Researcher: The surface this nanobody covers spans parts of helices, strands and loops on the divalent-cation tolerance protein CutA from Blastopirellula.

The target sequence is: MEAIIIYTTAASMEEAEHIADALVSGRLAACVQIMPGVRSVYNWRGKISQSEEVLCVIKTEAKRFKEIAQTVEQIHSYDVPELVAVPIVHGSINYLSWLNDQVGTES

The starting nanobody is: QVQLQESGGGLVQPGSSLRLSCAASGFDFDRHSMAWVRQAPGKGPEWVSSISRDGLWTWYATSVKGRFSISRDNPSKTLYLQMNSLRPEDSAVYYCARIFRFHGQWSLEYRGQGTQVTVSS

Backbone model:
Amino acid sequence: MEAIIIYTTAASMEEAEHIADALVSGRLAACVQIMPGVRSVYNWRGKISQSEEVLCVIKTEAKRFKEIAQTVEQIHSYDVPELVAVPIVHGSINYLSWLNDQVGTES
Amino acid sequence: QVQLQESGGGLVQPGSSLRLSCAASGFDFDRHSMAWVRQAPGKGPEWVSSISRDGLWTWYATSVKGRFSISRDNPSKTLYLQMNSLRPEDSAVYYCARIFRFHGQWSLEYRGQGTQVTVSS
């Protein structure tokens, strides 16, 4: 089991909720935490720009990344959504077992 | 060659409804999200609404939410905007568009020639 966190940002709370529902109901993610009020700072066409975004924190397994990326790209209002992953290096045994049960496909 | 052709605009009274249509050709319509953008005289372009490539998700600017409804018919390569409860401030040229969105910014990739909507008493 290779548990990961995937970060993606949405343009609105409504969009973030659509993403979360699609991933959890499709058993691609065990949990999606939605955090509004994120200020993003970045270079846009040569100018430092800011926007307010909603952060999705996706708990899943590495084997699901490609499917998650495909699903998010279908739903997301951005043409190039943020989709980056970090490994979960430690987790409580019971939580990681639950995570695997939600997204595991091996019998 | 990408071609987008809007129709359905007109001069109407406040509170009226209009339905805009956009015929698309020259690209794989069902592989792209689509948008309506409007521009009033002396103002910059304003994003109005977007719809996902399969039509399952829609987004609206706060100024039109609850009054406007975006839809698409992929077999006929047509985009629609149902505009209800029209107000004078909705007066603008409306463009069917493909836009590029990144981190809450947007830029215009393609648009049609537009259709004029004028709401006045």
């Amino acid at each position: 089991m290779e548990a990961i966190i995937i970060y993606t940002t949405a343009a609105s709370m409504e969009e973030a909720e659509h993403i979360a529902d699609a991933l959890v109901s499709g058993r691609l993610a065990a949990c999606v935490q939605i955090m509004p009020g994120v200020r993003s700072v970045y270079n846009w066409r040569g100018k430092i720009s800011q926007s307010e975004e909603v952060l999705c924190v996706i708990k899943t397994e590495a084997k699901r990344f490609k499917e998650i990326a495909q699903t998010v790209e279908q739903i997301h209002s951005y043409d190039v959504p943020e989709l980056v992953a970090v490994p979960i290096v430690h987790g409580s045994i019971n939580y990681l077992s639950w995570l695997n049960d939600q997204v595991g496909t091996e019998s | 060659q990408v071609q987008l052709q809007e129709s359905g605009g007109g001069l109407v009274q406040p509170g009226s409804s209009l339905r805009l249509s956009c015929a698309a050709s020259g690209f794989d319509f069902d592989r792209h999200s689509m948008a309506w953008v409007r521009q009033a005289p002396g103002k910059g372009p304003e994003w109005v609404s977007s719809i996902s490539r399969d039509g399952l998700w829609t987004w609206y600017a706060t100024s039109v939410k609850g009054r406007f409804s975006i839809s698409r018919d992929n077999p006929s390569k047509t985009l629609y905007l149902q505009m209800n409860s029209l107000r004078p401030e909705d007066s603008a040229v409306y463009y069917c568009a493909r836009i590029f969105r990144f981190h809450g910014q947007w830029s215009l990739e393609y648009r049609g020639q537009g259709t004029q909507v004028t709401v006045s008493s």

Modeller: All the structures and binding outcomes here are computed, and none is measured. Numbering runs sequentially along each chain, without an antibody scheme. Each step mutates the parent sequence, meaning the best design so far.

Researcher: In the binder's CDR3, F100 rests against target W44, D79 and V80. Is predicted binding up, down or flat after F100L?

Modeller: Down, so F100 stays. The variant has no reliable pose to inspect, but leucine may be too small to replace the ring against W44 and V80.

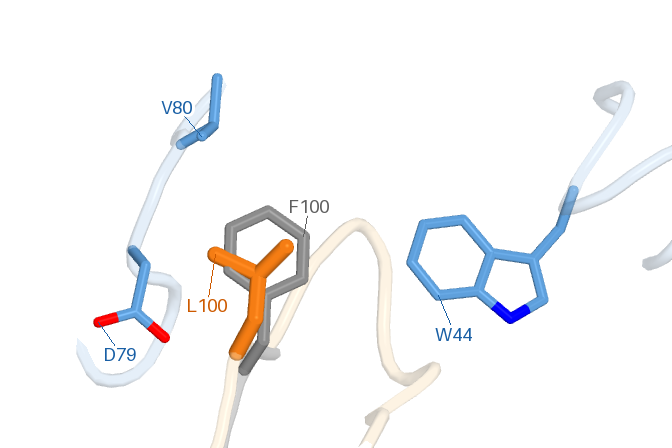
F100L, with the old side chain gray, the new one orange, and target W44, D79 and V80 blue. Each close-up shows one of several predicted models, with close polar atoms joined by dashes; a bond that most other predictions lack is treated as absent in the text.

Researcher: CDR3's Q105 hydrogen-bonds to target Y42 and lies against Y42 and W44. If we make Q105Y, do we lose predicted affinity?

Modeller: Yes, it falls, and Q105 stays. The binder cannot be placed with confidence; perhaps a rigid ring fits poorly beside those two aromatics.

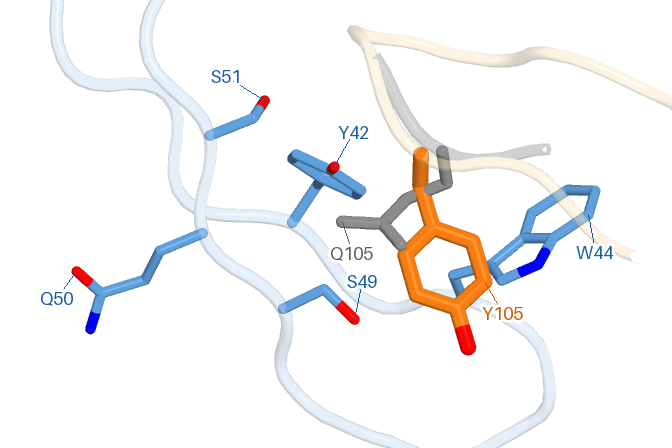
Q105Y beside target Y42, W44, S49, Q50 and S51.

Researcher: CDR3's W106 only grazes target W44. Is W106S a help, a hindrance or neither?

Modeller: A predicted help, so it enters the parent sequence. Serine also just grazes W44, but binder S33 and R53 gain hydrogen bonds to target D79. Removing a bulky ring may let the loops settle better.

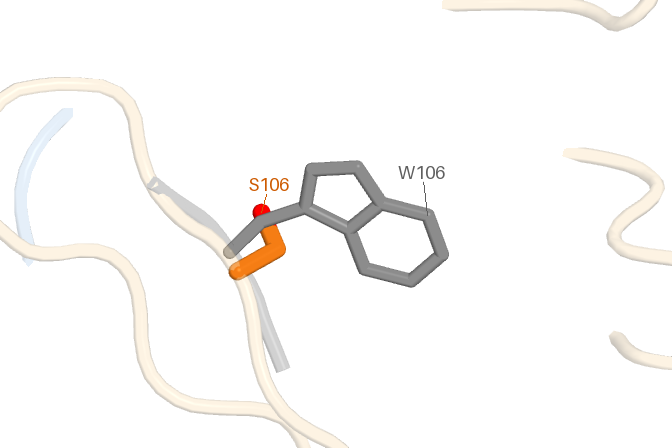
W106S, with no target residue close enough to draw.

Researcher: Binder F100 contacts target W44, D79 and V80, while S107, also in CDR3, meets target W44 and R45. Which is expected to bind more tightly, a variant with F100M and S107E or the parent sequence?

Modeller: The parent sequence, by a wide margin. No trustworthy pose emerges. Losing the ring probably hurts, as with F100L, but the two mutations' effects cannot be separated.

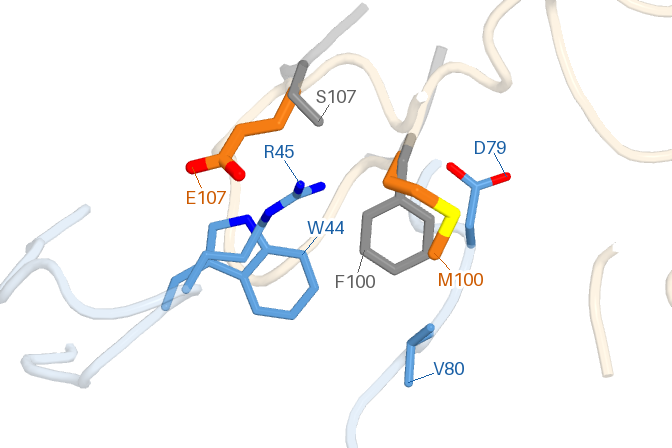
F100M and S107E with target W44, R45, D79 and V80.

Researcher: CDR2's W57 covers target E14, E15, H18 and S77 and hydrogen-bonds to the I75 backbone. Up, down or flat after W57T?

Modeller: Far down in the prediction, so W57 stays. Threonine holds no stable contact, and binder L56 leaves target H18, although binder R101 gains a hydrogen bond to target S77. Threonine is probably too short to span this patch.

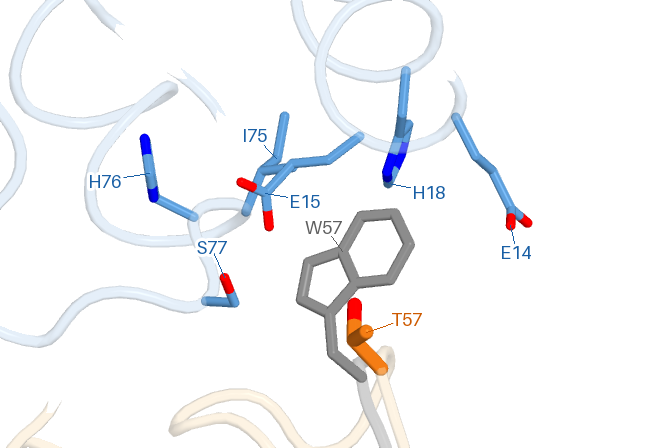
W57T with target E14, E15, H18, I75 and S77.

Researcher: CDR2's D54 brushes target Q74 and I75. Does D54G cost us affinity?

Modeller: No, we gain predicted affinity, and G54 is carried forward. Glycine makes no lasting contact, but binder R101 gains a hydrogen bond to target S77. The benefit may come from removing a carboxylate that has no partner.

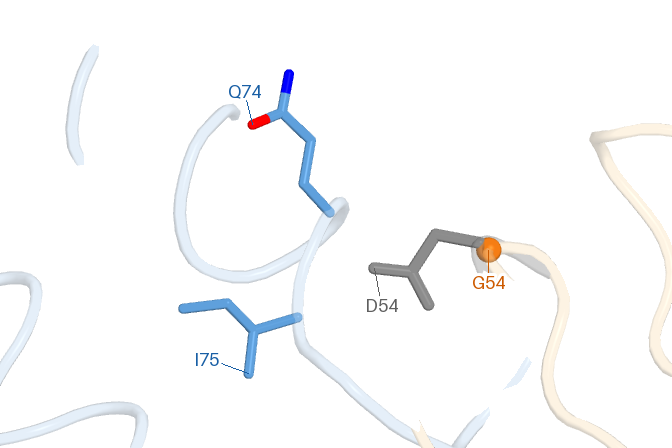
D54G near target Q74 and I75.

Researcher: In CDR3, I99 skims target D79. Binder R101 hydrogen-bonds to target S77 and, through its own backbone, to D79. What is your verdict on I99V with R101K?

Modeller: A hindrance to modelled binding, so neither is kept. Valine still skims D79, and lysine retains the backbone bonds but loses those to S77. That suggests arginine's branched tip matters, though neither mutation is tested alone.

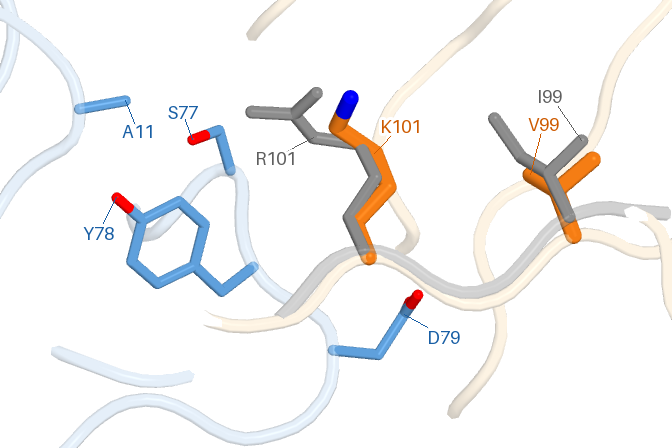
R101K and I99V with target A11, S77, Y78 and D79.

Researcher: CDR2's L56 leans on target H18 and I75. CDR3's H103 contacts target Y42 and E53, hydrogen-bonding to E53 and, by its backbone, to Y42 and S51. Which binds more tightly, the parent sequence or a variant with L56Y and H103R?

Modeller: The variant is predicted to, and becomes the parent sequence. Y56 keeps leucine's partners. R103 keeps the backbone bonds, forms salt bridges with target E53 and E82, hydrogen-bonds to S40 and lies against Y42 and Y78. A long cation plausibly suits this acidic patch, but the gain belongs to the pair.

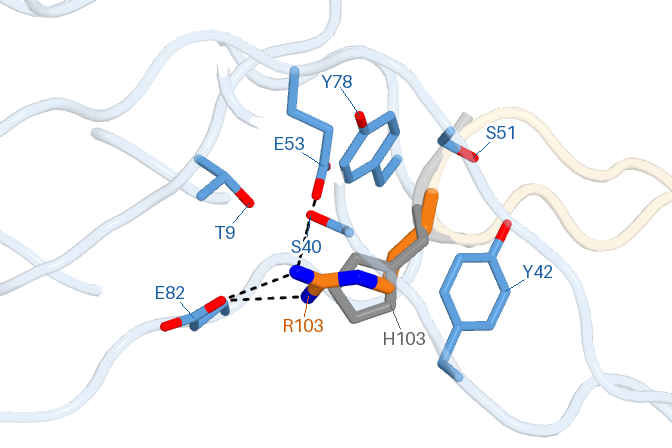
H103R among target S40, Y42, S51, E53, Y78 and E82.

Researcher: CDR2's S52 hardly reaches target H76 and S77. Does S52I send binding up, down or nowhere?

Modeller: Down, as computed, so S52 stays. Isoleucine meets target I75 and S77, but binder Y56 loses its contact with I75. The branched side chain may crowd its neighbours.

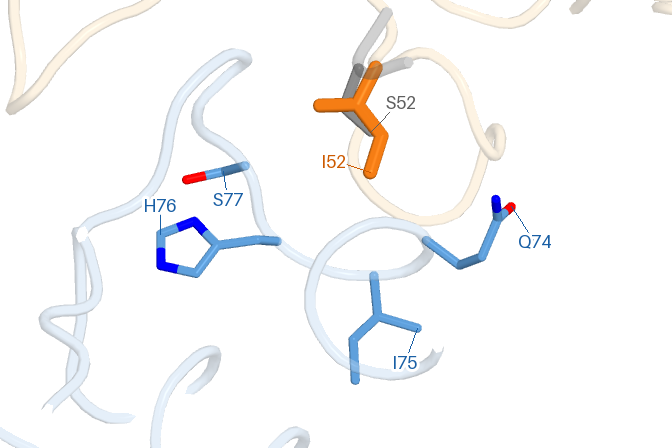
S52I beside target Q74, I75, H76 and S77.

Researcher: CDR3's F102 sits against target Y42 and W44. If we make F102R, do we lose affinity?

Modeller: Yes, predicted affinity falls, and F102 stays. Arginine only brushes target W44, Y78 and V80, though binder R53 picks up contact with target D79. This aromatic patch seems to prefer a ring to a charge.

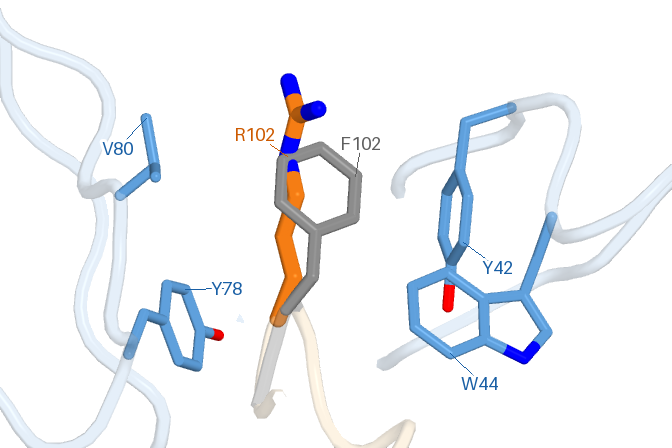
F102R with target Y42, W44, Y78 and V80.

Researcher: Binder Y56 rests on target H18 and I75. Does Y56W help, hinder or do neither?

Modeller: Neither, really, in the prediction, so Y56 remains. Tryptophan meets the same residues, and its larger ring apparently adds nothing useful.

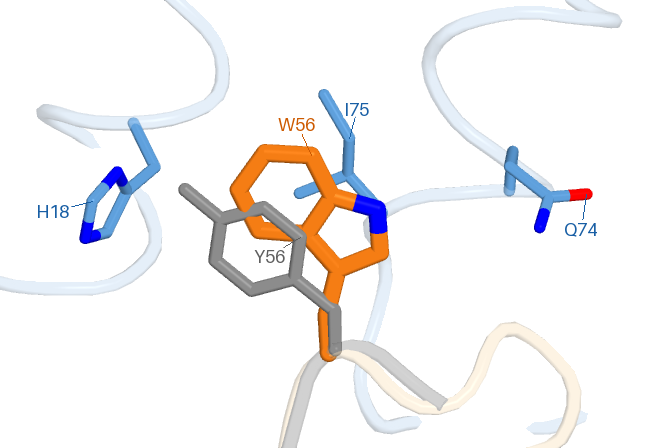
Y56W near target H18, Q74 and I75.

Researcher: Binder Q105 hydrogen-bonds to target Y42 and touches W44, while binder S107 now only grazes target W44 and R45. Which binds more tightly, Q105E with S107A or the parent sequence?

Modeller: Neither; their predictions look equivalent, and the parent sequence stands. E105 adds a hydrogen bond to target S49 and A107 settles against W44, but binder R103 loses its backbone bonds to target Y42 and S51. These changes may cancel.

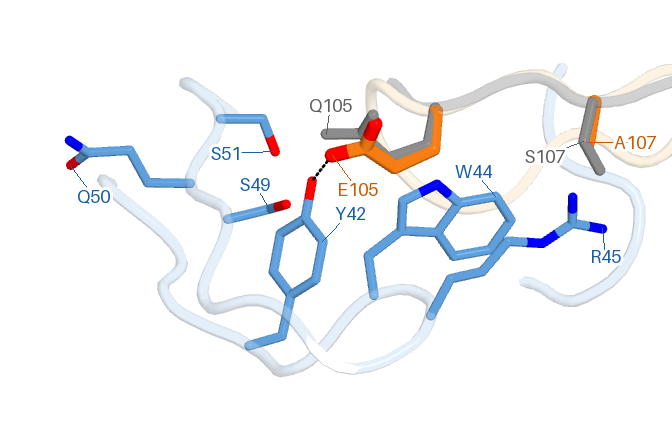
Q105E and S107A with target Y42, W44, R45, S49 and S51.

Researcher: Take Q105E alone, replacing that same glutamine against target Y42 and W44. Up, down or flat?

Modeller: Predicted binding is flat, so Q105 stays. The same hydrogen bonds are traded, and binder F102 loses contact with Y42. The matching outcome suggests that S107A makes little difference.

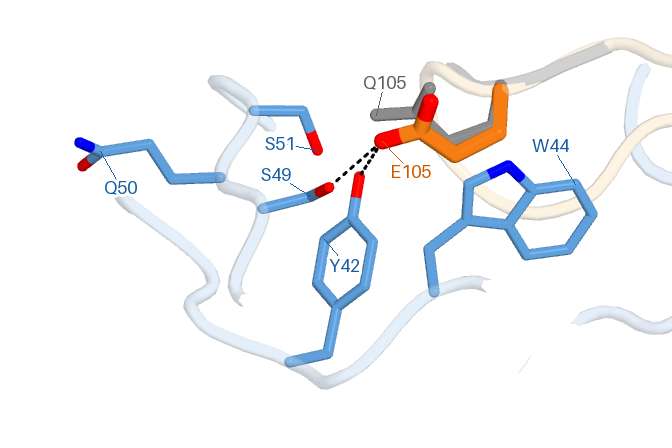
Q105E beside target Y42, W44, S49, Q50 and S51.

Researcher: Binder W57 lies across target E14, E15 and S77, bonded to the I75 backbone. Do we lose affinity with W57G?

Modeller: Yes, computed affinity falls steeply, and W57 is retained. Glycine keeps no steady contact. As with threonine, the likely cost is losing both the indole's broad face and its hydrogen-bond donor.

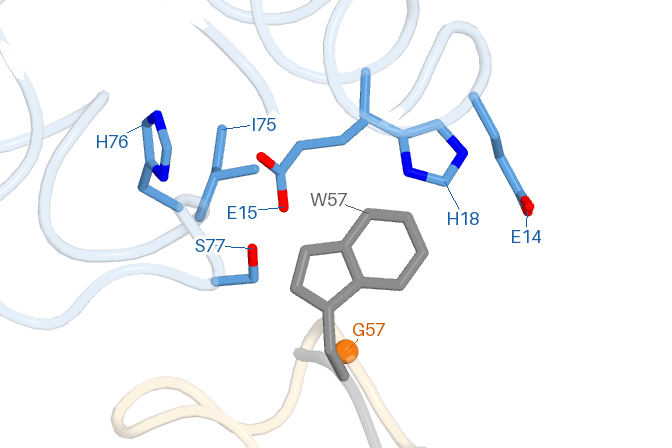
W57G with target E14, E15, H18, I75 and S77.

Researcher: Binder Q105 still contacts target Y42 and W44. What is the verdict on Q105R?

Modeller: Neither help nor hindrance is predicted, so it is not adopted. Arginine preserves those contacts and bonds to the target's Q50 backbone, while binder R103 loses its backbone bond to Y42. Position 105 seems to accept flexible polar side chains of either charge more readily than tyrosine.

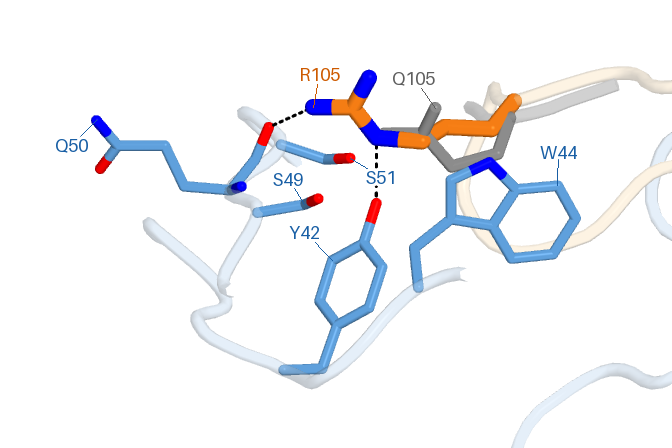
Q105R beside target Y42, W44, S49, Q50 and S51.

Researcher: Binder R103 forms salt bridges with target E53 and E82 and also engages S40, Y42, S51 and Y78. Between R103N and the parent sequence, which binds more tightly?

Modeller: The parent sequence, by prediction. Asparagine keeps the Y42 contact and the backbone bonds but loses the salt bridges, S40 and Y78. Binder G104 gains a backbone bond to Y78, while binder F102 leaves Y42. Arginine's reach and charge probably both count.

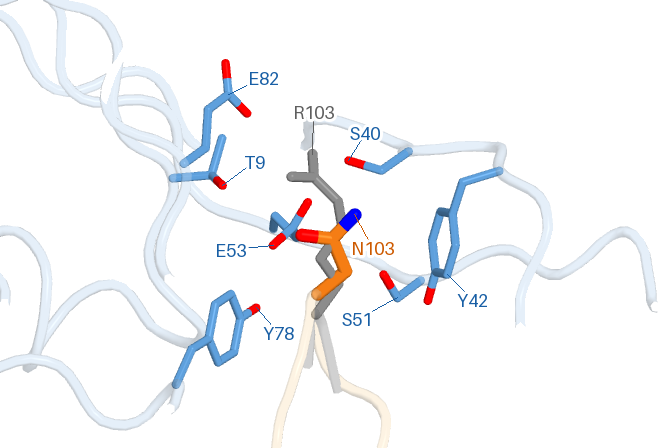
R103N among target S40, Y42, S51, E53, Y78 and E82.

Researcher: Binder F102 touches target Y42 and W44. Is binding up, down or flat after F102V?

Modeller: Modelled binding is down, so F102 stays. Valine holds W44 but not Y42, and binder R53 again gains contact with target D79. Together with F102R, this suggests that spanning both aromatics takes a large hydrophobic face.

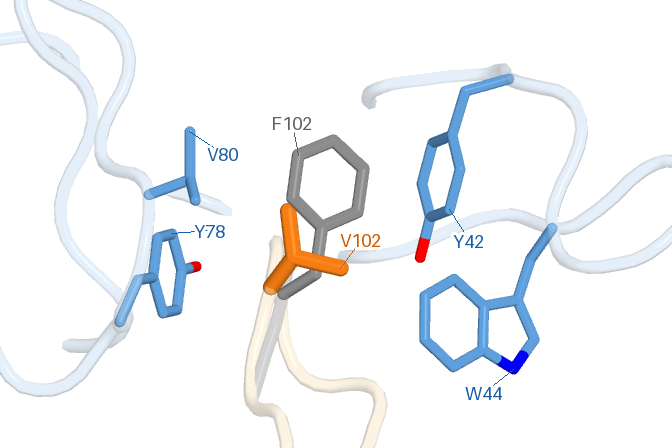
F102V with target Y42, W44, Y78 and V80.

Researcher: CDR2's G54 scarcely meets target Q74. If we make G54Y, does affinity suffer?

Modeller: No, it is predicted to rise, and Y54 joins the parent sequence. The ring lies against target E73 and Q74. Binder R53 gains a salt bridge with E73 and hydrogen bonds to the target backbone at E73 and Y78, while binder R101 loses a bond to target D79. Tyrosine may cover the helix without aspartate's charge and help position R53.

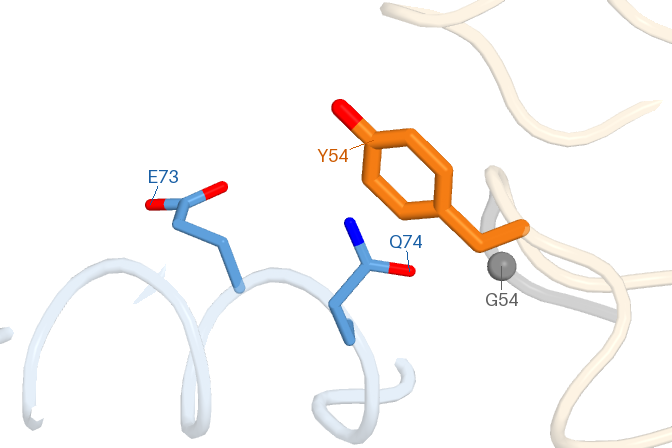
G54Y beside target E73 and Q74.

Researcher: CDR1's R31 makes only glancing contact with target D79. Is R31D a help, a hindrance or neither?

Modeller: Neither, as computed, so R31 stays. Aspartate is equally peripheral. Binder R101 regains its bond to D79, while binder R53 loses its bonds to the target's E73 and Y78 backbone, and binder F102 loses target V80. Position 31 may be too far out for charge to matter.

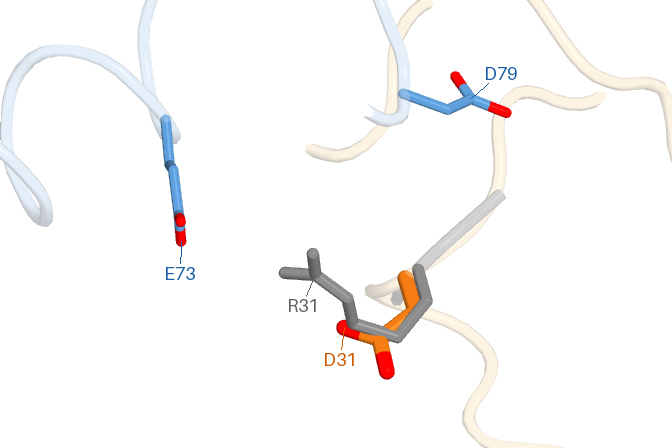
R31D near target E73 and D79.

Researcher: Which design comes out best overall?

Modeller: The one carrying D54Y, reached through glycine, along with L56Y, H103R and W106S. It is predicted to bind far better than the start, and its interface is modelled with confidence.

Its sequence is: QVQLQESGGGLVQPGSSLRLSCAASGFDFDRHSMAWVRQAPGKGPEWVSSISRYGYWTWYATSVKGRFSISRDNPSKTLYLQMNSLRPEDSAVYYCARIFRFRGQSSLEYRGQGTQVTVSS

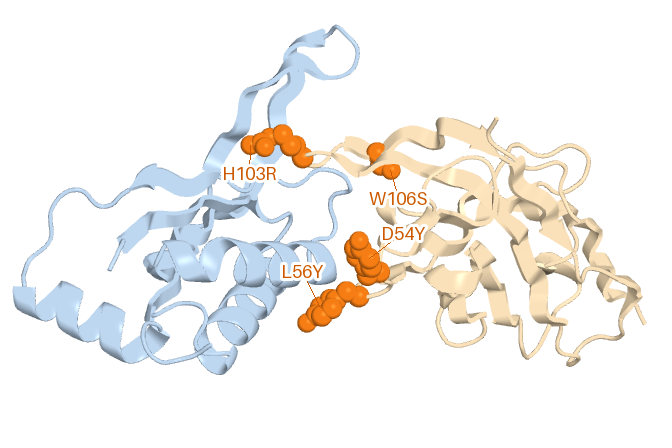
The final complex, with the target pale blue, the binder pale orange, and side chains that differ from the start as orange spheres.

Researcher: What does this target want from a binder?

Modeller: The predictions favor aromatic side chains on two patches. In CDR2, W57 spans the target surface from E14 and H18 to I75 and S77, supported by tyrosine at 54 and tyrosine or tryptophan at 56. In CDR3, F100 and F102 together cover target Y42, W44 and V80.

They also favor arginines near the target's acids: binder R103 pairs with target E53 and E82, and binder R53 with target E73. Binder S33, R53 and R101 hydrogen-bond to the target loop around D79. Binder position 105 accepts glutamine, glutamate or arginine, and 106 does better with serine than tryptophan.

On the binder, the predictions argue against shrinking W57 above all, and also against replacing either CDR3 phenylalanine with a non-aromatic residue, shortening R103, or placing isoleucine at 52, aspartate at 54 or tyrosine at 105.